Client: My target is a DUF551 domain-containing protein from Caudoviricetes: MTTPDQEEREMTDNRLRVAAETLLQYNGVDPMTSNLVVGLIFDKFDVTEKPEPPAPFGTIRVEASSNGRSINVFISNGDGTWVQIFHDKGYGEGHLDWCAPWDDLPPGKEEVFRP

The starting minibinder is: SREAIEALKRKHARNVKIYESFLDKAAELLAKGEAPEFMTPEFYEALRESYLREKRKMERIIEYLEANQ

Predicted complex (target, then binder):
Amino acid sequence: MTTPDQEEREMTDNRLRVAAETLLQYNGVDPMTSNLVVGLIFDKFDVTEKPEPPAPFGTIRVEASSNGRSINVFISNGDGTWVQIFHDKGYGEGHLDWCAPWDDLPPGKEEVFRP
Amino acid sequence: SREAIEALKRKHARNVKIYESFLDKAAELLAKGEAPEFMTPEFYEALRESYLREKRKMERIIEYLEANQ
Repeated sequence: MTTPDQEEREMTDNRLRVAAETLLQYNGVDPMTSNLVVGLIFDKFDVTEKPEPPAPFGTIRVEASSNGRSINVFISNGDGTWVQIFHDKGYGEGHLDWCAPWDDLPPGKEEVFRP
Repeated sequence: SREAIEALKRKHARNVKIYESFLDKAAELLAKGEAPEFMTPEFYEALRESYLREKRKMERIIEYLEANQ
């Protein structure tokens, strides 16, 4: 029986093998040779993808509340962490409510600004 | 409870570290004229004041809980 962790590792490994083969083929290596070379490399080495760089300082992502009245604003600190601000659209004040910050922002937030 | 108070203090310390790092970076970029367009001095000050207000509230809560454990 495959666990969620085993499924995730399996999917990640397959994606990396396909990406490596694609890079070789893009650079003129025939498919059979590409598959062989990638297989040899993956058999000998633990291959991982380089981490994506953090969003630059000041990148903004947003999430509207389910009732559409308020908005959560997430601003990148530039080091992988994010601050969160809650803004209530129902008030005409420039009031911003502080929320707990994030070490890693969940997916699904709409990016609306990138420096 | 002691365990809950210590967890709250760790969370507060982490939040302070992240927020102050963010505000320090914003101030640095403003001083250099390199801040993102939305990060005006007025917006920075609003964020800073909101943060300081919330920081003080949490510190008072922790003091109360420690005094009453």

Where does it sit?

Consultant: Every structure and outcome here is a computed prediction, with no experiment behind it. Two binder helices and their connecting loop cover target strands and nearby loops. On helix 1, Phe22 rests against target Phe57, Ile75, Asn77 and Val83, and Tyr19 against target Val83, Trp98 and Pro101. The loop's Pro36 and Phe38 meet target Phe113, while helix 2 lies along target Ile85, Leu96 and Trp98. Every residue we mention from number 57 upward is the target's; lower numbers are the binder's. Each candidate is built on, and compared with, the incumbent, the best design so far.

Client: What does Arg14Tyr + Tyr19Phe + Phe22Ile do to binding?

Consultant: It greatly reduces predicted binding. Helix 1 gives up Arg14's salt bridge to target Asp103, Tyr19's hydroxyl and Phe22's ring. No reliable pose emerges, and the three losses cannot be separated.

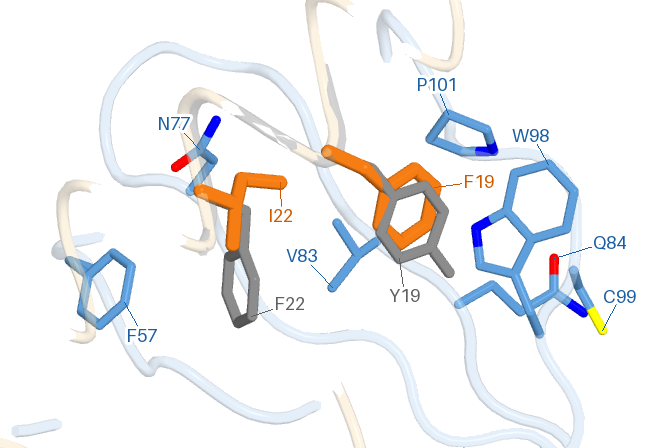
Tyr19Phe + Phe22Ile overlaid on the earlier pose near target Phe57, Val83 and Trp98, with old side chains gray, new ones orange and target residues blue. Each close-up shows one of several predicted models, with close polar atoms joined by dashes; only those that persist from model to model count as bonds in the text.

Client: Would Ser21Lys + Phe22Tyr bind more weakly than the incumbent, or more strongly?

Consultant: Far more weakly, the prediction says, with no dependable placement. Ser21 hydrogen-bonds to target Asn77, a job for which lysine may be too long, and tyrosine brings a hydroxyl into Phe22's largely nonpolar surroundings. Either could be responsible.

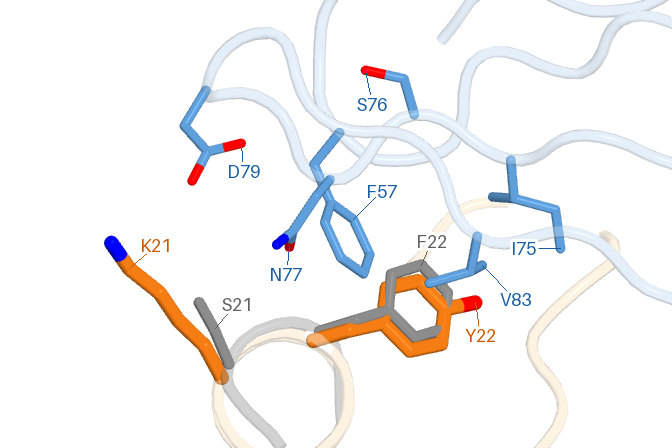
Ser21Lys + Phe22Tyr overlaid on the earlier pose near target Phe57, Ile75 and Asn77.

Client: With Tyr19Trp, would binding suffer?

Consultant: Yes, predicted binding suffers badly. The larger indole may not fit where tyrosine meets target Val83, Trp98 and Pro101, though the pose is too uncertain to confirm crowding.

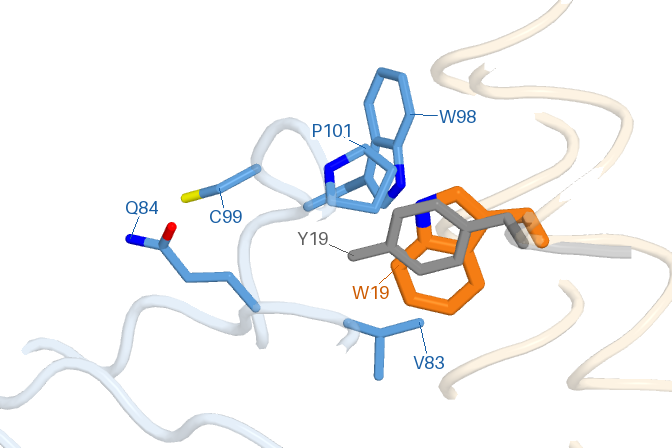
Tyr19Trp overlaid on the earlier pose near target Val83, Trp98 and Pro101.

Client: Summarise the consequence of Ser50Arg.

Consultant: Sharply reduced binding is predicted, without a settled pose. On helix 2, Ser50 hydrogen-bonds to the backbone of target Leu96. Such a close approach probably leaves little room for arginine.

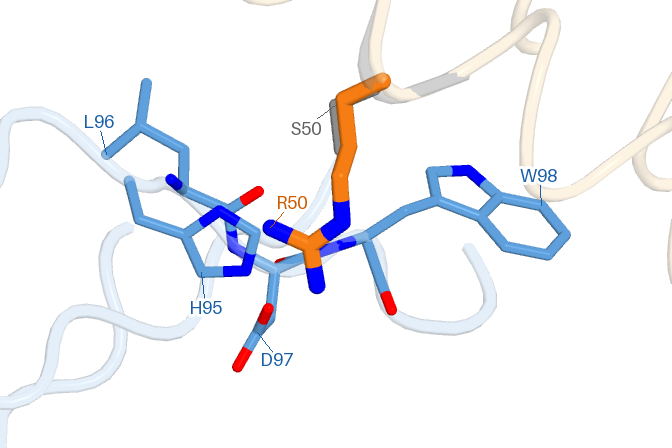
Ser50Arg overlaid on the earlier pose near target Leu96, Asp97 and Trp98.

Client: Is Arg14Glu + Pro36Trp + Glu54Met weaker or stronger?

Consultant: Much weaker, as modelled, and its placement is unreliable. Arg14's salt bridge to target Asp103 could turn into repulsion, tryptophan replaces a compact proline against target Phe57 and Phe113, and the side chain at 54 changes beside target Trp98. No single cause stands out.

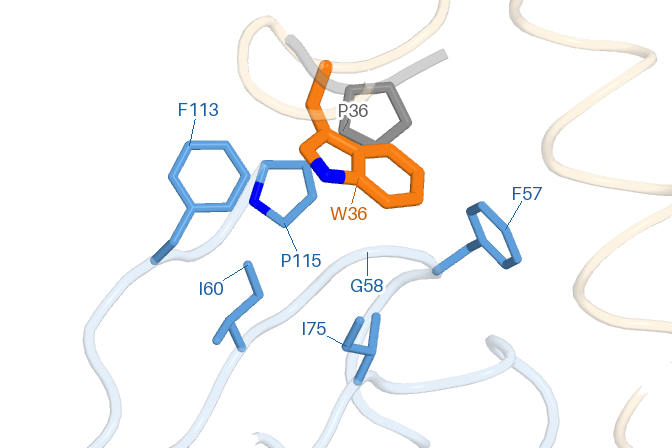
Pro36Trp with target Phe57, Gly58 and Phe113.

Client: Would Glu54Ile hurt binding?

Consultant: Yes, binding is expected to suffer. Both side chains lean on target Trp98 from helix 2, so the contacts do not explain the drop.

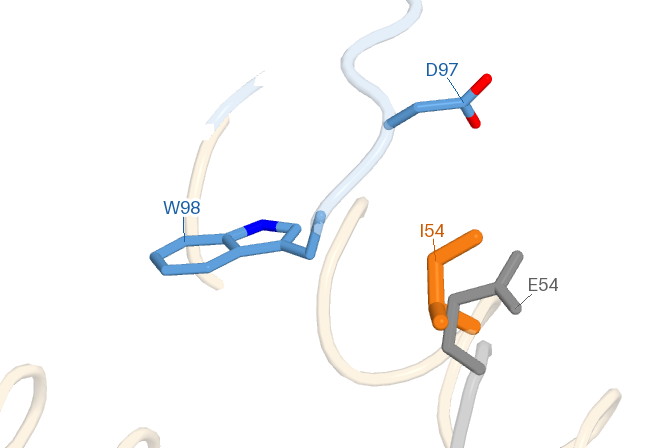
Glu54Ile with target Asp97 and Trp98.

Client: What follows from Asn15Gln + Phe22Pro?

Consultant: Greatly reduced predicted binding, with no trustworthy pose. Glutamine lengthens a side chain touching target Trp98 and Pro101. Proline is my stronger suspect, since it removes the ring at 22 and tends to break helices, but neither substitution is isolated.

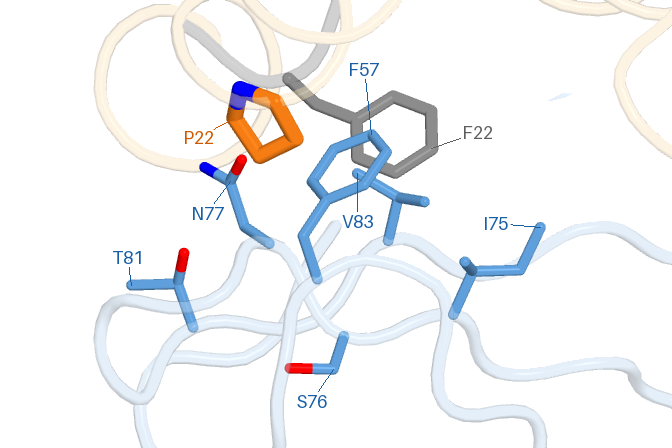
Phe22Pro overlaid on the earlier pose near target Phe57, Ile75 and Val83.

Client: Would Pro36Trp alone weaken or strengthen binding?

Consultant: Weaken it severely, by prediction, again leaving the placement uncertain. Proline fits against target Phe57 and Phe113 and restricts the backbone; tryptophan may crowd that spot or unsettle the loop.

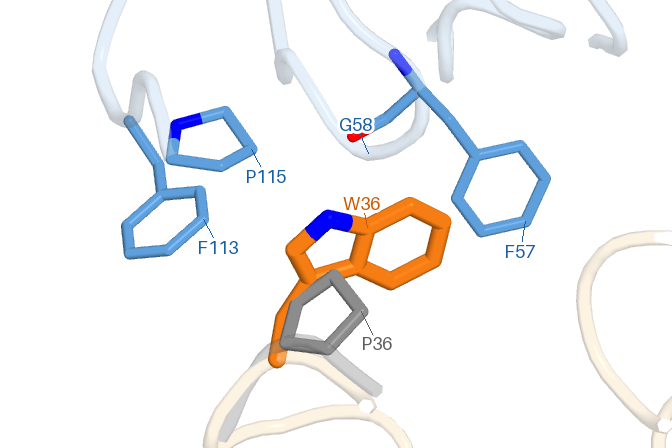
Pro36Trp overlaid on the earlier pose near target Phe57 and Phe113.

Client: Does binding suffer with Phe38Tyr?

Consultant: No, predicted binding actually improves. The loop's ring keeps target Gly58, Ile60 and Phe113, leaves Ile75, and adds a hydrogen bond to the Gly58 backbone. The hydroxyl probably pays its way by finding a polar partner beside a nonpolar patch. Binder Met39 also reaches target Phe57, and Leu47 gains contact with target Trp98 as Asn15 loses it. This becomes the incumbent.

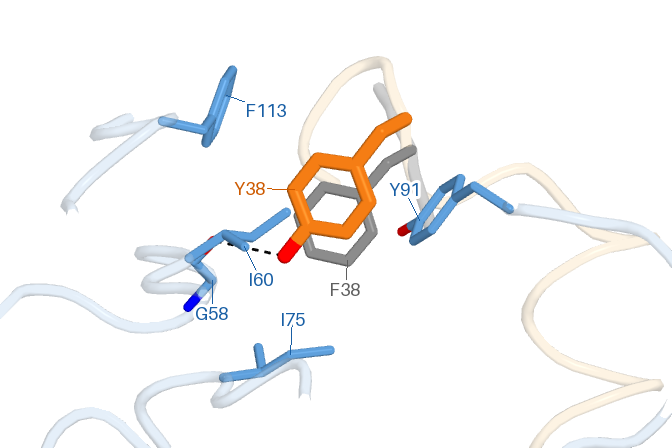
Phe38Tyr with target Gly58, Ile60 and Phe113.

Client: How would you sum up Phe43Tyr?

Consultant: Essentially unaltered predicted binding. In the incumbent, Phe43 on helix 2 has no consistent contact, and tyrosine only grazes target Ile75 and Ile85. This hydroxyl shows no hydrogen bond to the target, and the substitution is not kept.

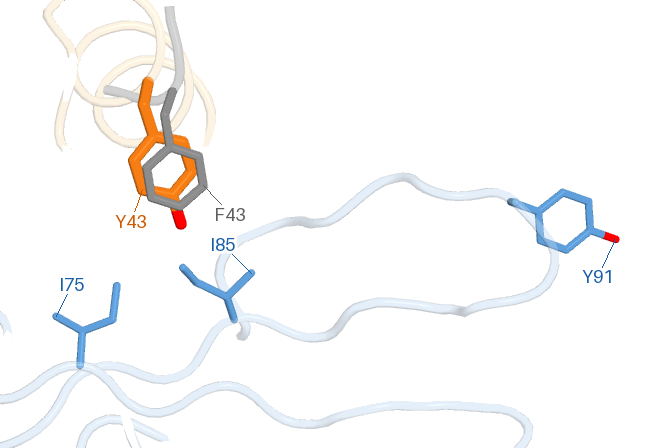
Phe43Tyr with target Ile75, Ile85 and Tyr91.

Client: Would Lys17Glu + Glu54Lys be weaker or stronger?

Consultant: Stronger, according to the prediction. Glu54 sits near the like charge of target Asp97, whereas lysine forms a salt bridge with it and lies against Trp98. Binder Lys25 also gains a salt bridge to target Asp79, and Ser50 a hydrogen bond to Asp97. Position 17 has no regular contact either way, so the reversal at 54 is the likelier, though unproven, cause. Both substitutions enter the incumbent.

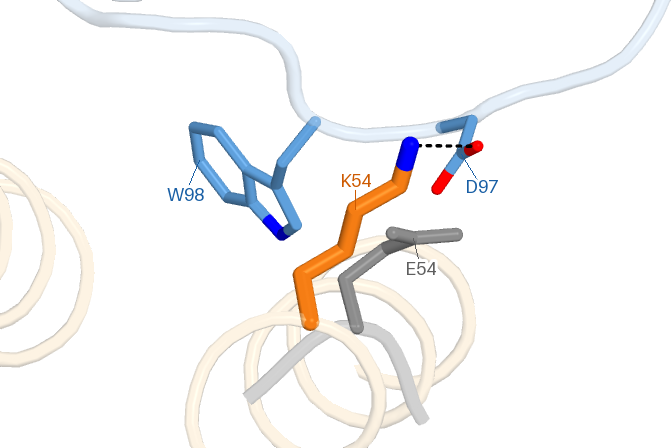
Glu54Lys with target Asp97 and Trp98.

Client: Would binding suffer with Tyr19Phe + Phe22Trp + Pro36Leu?

Consultant: Yes, heavily, as computed. Phe19 loses the hydrogen bond that the incumbent's Tyr19 makes to the backbone of target Cys99. Trp22 keeps the same neighbours with more bulk, and position 36 trades target Phe113 for Gly58 and Pro115. Lys25's salt bridge also disappears, leaving several possible causes.

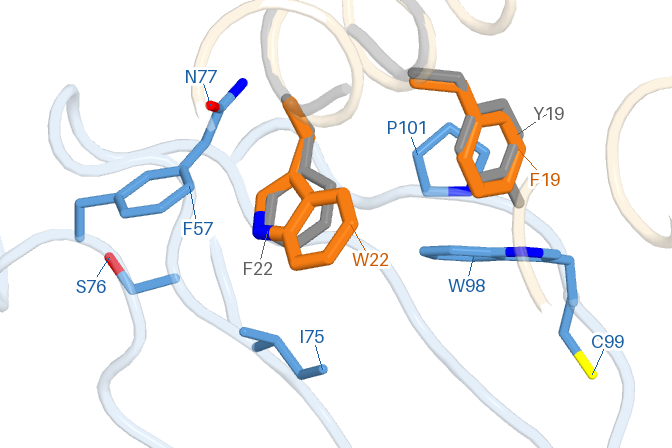
Tyr19Phe + Phe22Trp with target Phe57, Asn77, Trp98 and Cys99.

Client: What is the effect of Ala4Glu + Leu29Gln + Leu47Tyr?

Consultant: Predicted binding is about unaltered. Position 4 stays clear of the target, and Gln29 touches target Phe57 as leucine does. On helix 2, Tyr47 exchanges target Ile85 for Val83 and Trp98, while Ser50 loses its hydrogen bonds to Asp97 and the Trp98 backbone. Gains and losses may cancel, and the incumbent stays.

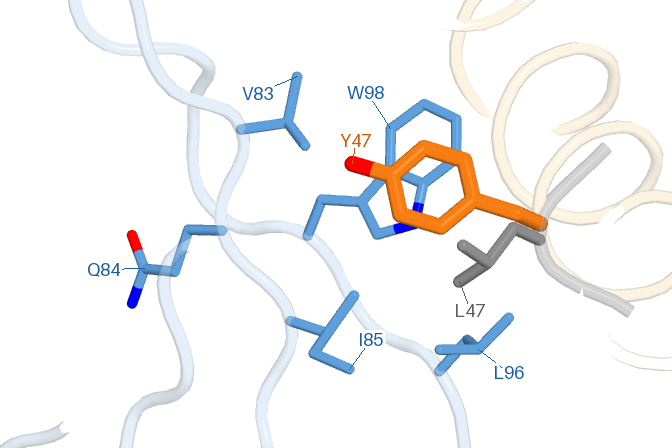
Leu47Tyr with target Val83, Ile85 and Trp98.

Client: Does Tyr19Ala + Leu29Gln + Ala46Arg come out weaker or stronger?

Consultant: Stronger, as modelled. Ala19 keeps only target Trp98, giving up Val83, Pro101 and the Cys99 hydrogen bond. Gln29 still meets target Phe57, and Arg46 just brushes Gly94. Elsewhere, binder Ile18 reaches target Asp103 and Lys54 hydrogen-bonds to the Trp98 backbone. A smaller residue at 19 may let the helices settle better, but the credit cannot be assigned. All three carry forward.

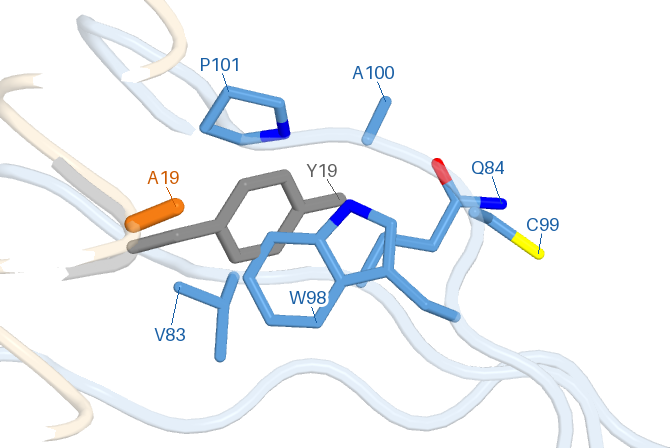
Tyr19Ala with target Val83, Trp98, Cys99 and Pro101.

Client: If Leu47Tyr is made alone on this incumbent, does binding suffer?

Consultant: Yes, a large loss is predicted. Leucine lies against target Ile85 and Trp98; with tyrosine the binder shifts, and the ring lands by Gly58 and Ile60. Ala19 loses target Trp98, and Phe22 loses Asn77. The earlier candidate that tolerates Tyr47 still has Tyr19, among other differences, so the surrounding sequence seems to matter.

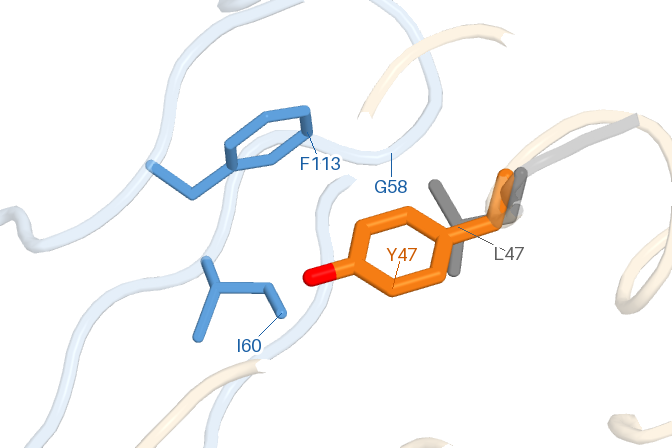
Leu47Tyr near target Gly58, Ile60 and Phe113, with the old binder overlaid on the new pose.

Client: Summarise Lys25Arg + Tyr38Gly.

Consultant: Greatly reduced binding is expected. Glycine gives up all of Tyr38's packing and its hydrogen bond to target Gly58, and neighbouring Pro36 slips from target Phe113 to Phe57. Arg25 keeps Phe57 and the Asn77 backbone but lacks the Asp79 salt bridge. I suspect the missing ring most, though both may contribute.

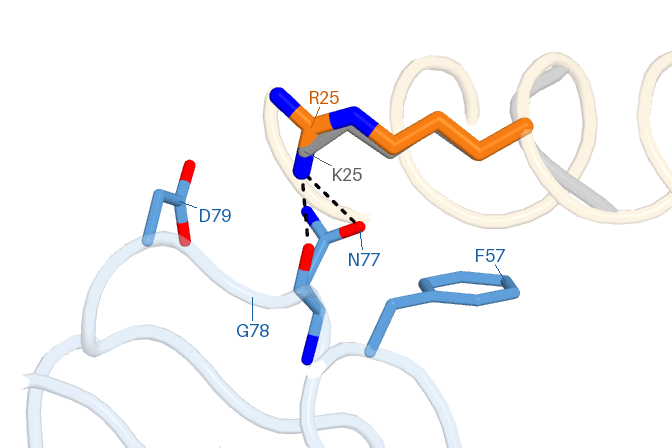
Lys25Arg with target Phe57, Asn77 and Asp79.

Client: Would Ile5Val + Leu47Tyr bind more weakly or more strongly?

Consultant: Far more weakly, by prediction. Neither residue at 5 engages the target. Tyr47 keeps target Ile85 but swaps Trp98 for Ile75, and again Ala19 loses Trp98 and Phe22 loses Asn77. Since Leu47Tyr alone is so costly here, it probably accounts for this loss too.

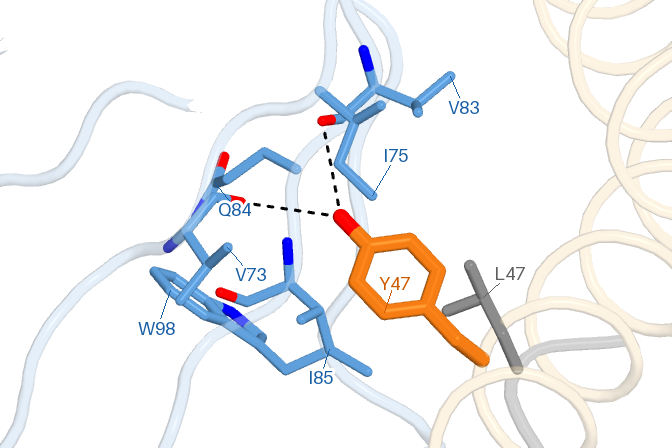
Leu47Tyr with target Ile75, Ile85 and Trp98.

Client: Would Ala4Glu + Ala13Asp + Glu37Pro harm binding?

Consultant: No, it is predicted to hold steady. Positions 4 and 13 remain off the interface. Pro37 adds a loop contact with target Phe113, while Phe43 loses target Ile85. With no clear gain, the incumbent remains.

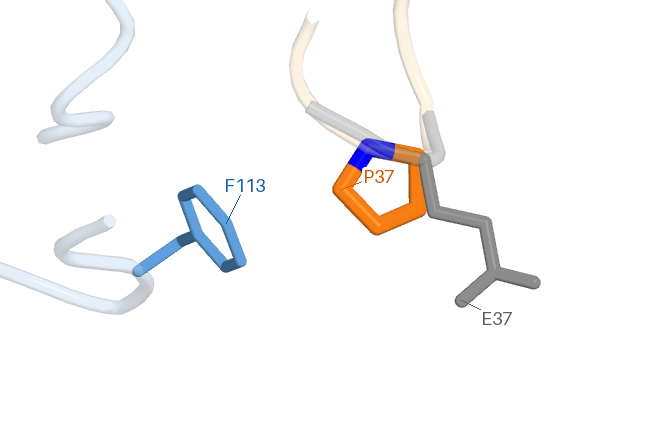
Glu37Pro with target Phe113.

Client: What is the consequence of Asn15His + Lys25Arg + Tyr51Phe?

Consultant: Reduced predicted binding. His15 still touches target Pro101, and Phe51 still touches Trp98. Arg25 retains lysine's contacts, including the Asp79 salt bridge, and adds a hydrogen bond to target Asn77. These contacts leave the decline unexplained.

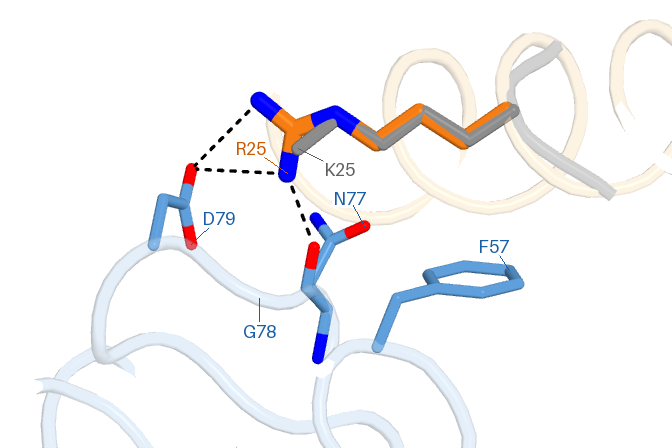
Lys25Arg with target Phe57, Asn77 and Asp79.

Client: Which design is best overall?

Consultant: The one carrying Lys17Glu + Tyr19Ala + Leu29Gln + Phe38Tyr + Ala46Arg + Glu54Lys, predicted to bind far better than the start, with a confidently modelled interface: SREAIEALKRKHARNVEIAESFLDKAAEQLAKGEAPEYMTPEFYERLRESYLRKKRKMERIIEYLEANQ

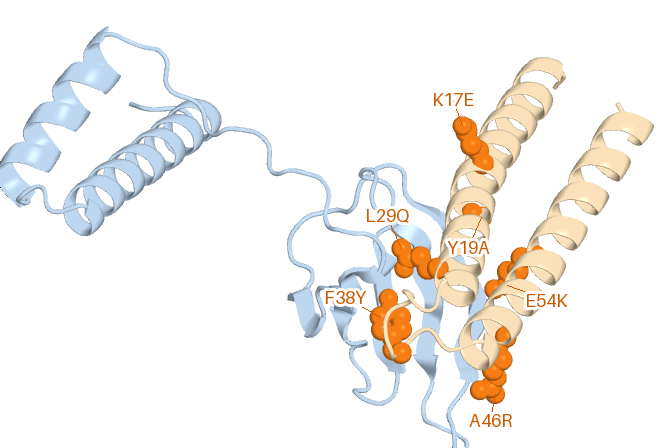
The final complex, with the target pale blue, the binder pale orange and side chains that differ from the start as orange spheres.

Client: So what does this target want from a binder?

Consultant: The predictions favor a closely fitted nonpolar core with well-matched polar groups around it. That means phenylalanine at 22 against target Phe57, Ile75 and Val83, compact proline at 36 against Phe113, and leucine at 47 against Ile85 and Trp98. Tyrosine at 38, which both packs and hydrogen-bonds to the Gly58 backbone, is the only gain traced to a single substitution.

Around that core, they favor positive side chains facing the target's aspartates: Arg14 for Asp103, Lys25 for Asp79 and Lys54 for Asp97. Small serines at 21 and 50 supply hydrogen bonds, and alanine suffices at 19, at least alongside Gln29 and Arg46.

They disfavor tryptophan at 19 or 36, arginine at 50, isoleucine at 54 and, in the final sequence, tyrosine at 47. Every candidate replacing Phe22 or Lys25 also fares worse, though always with other substitutions present, so keeping both is the cautious choice.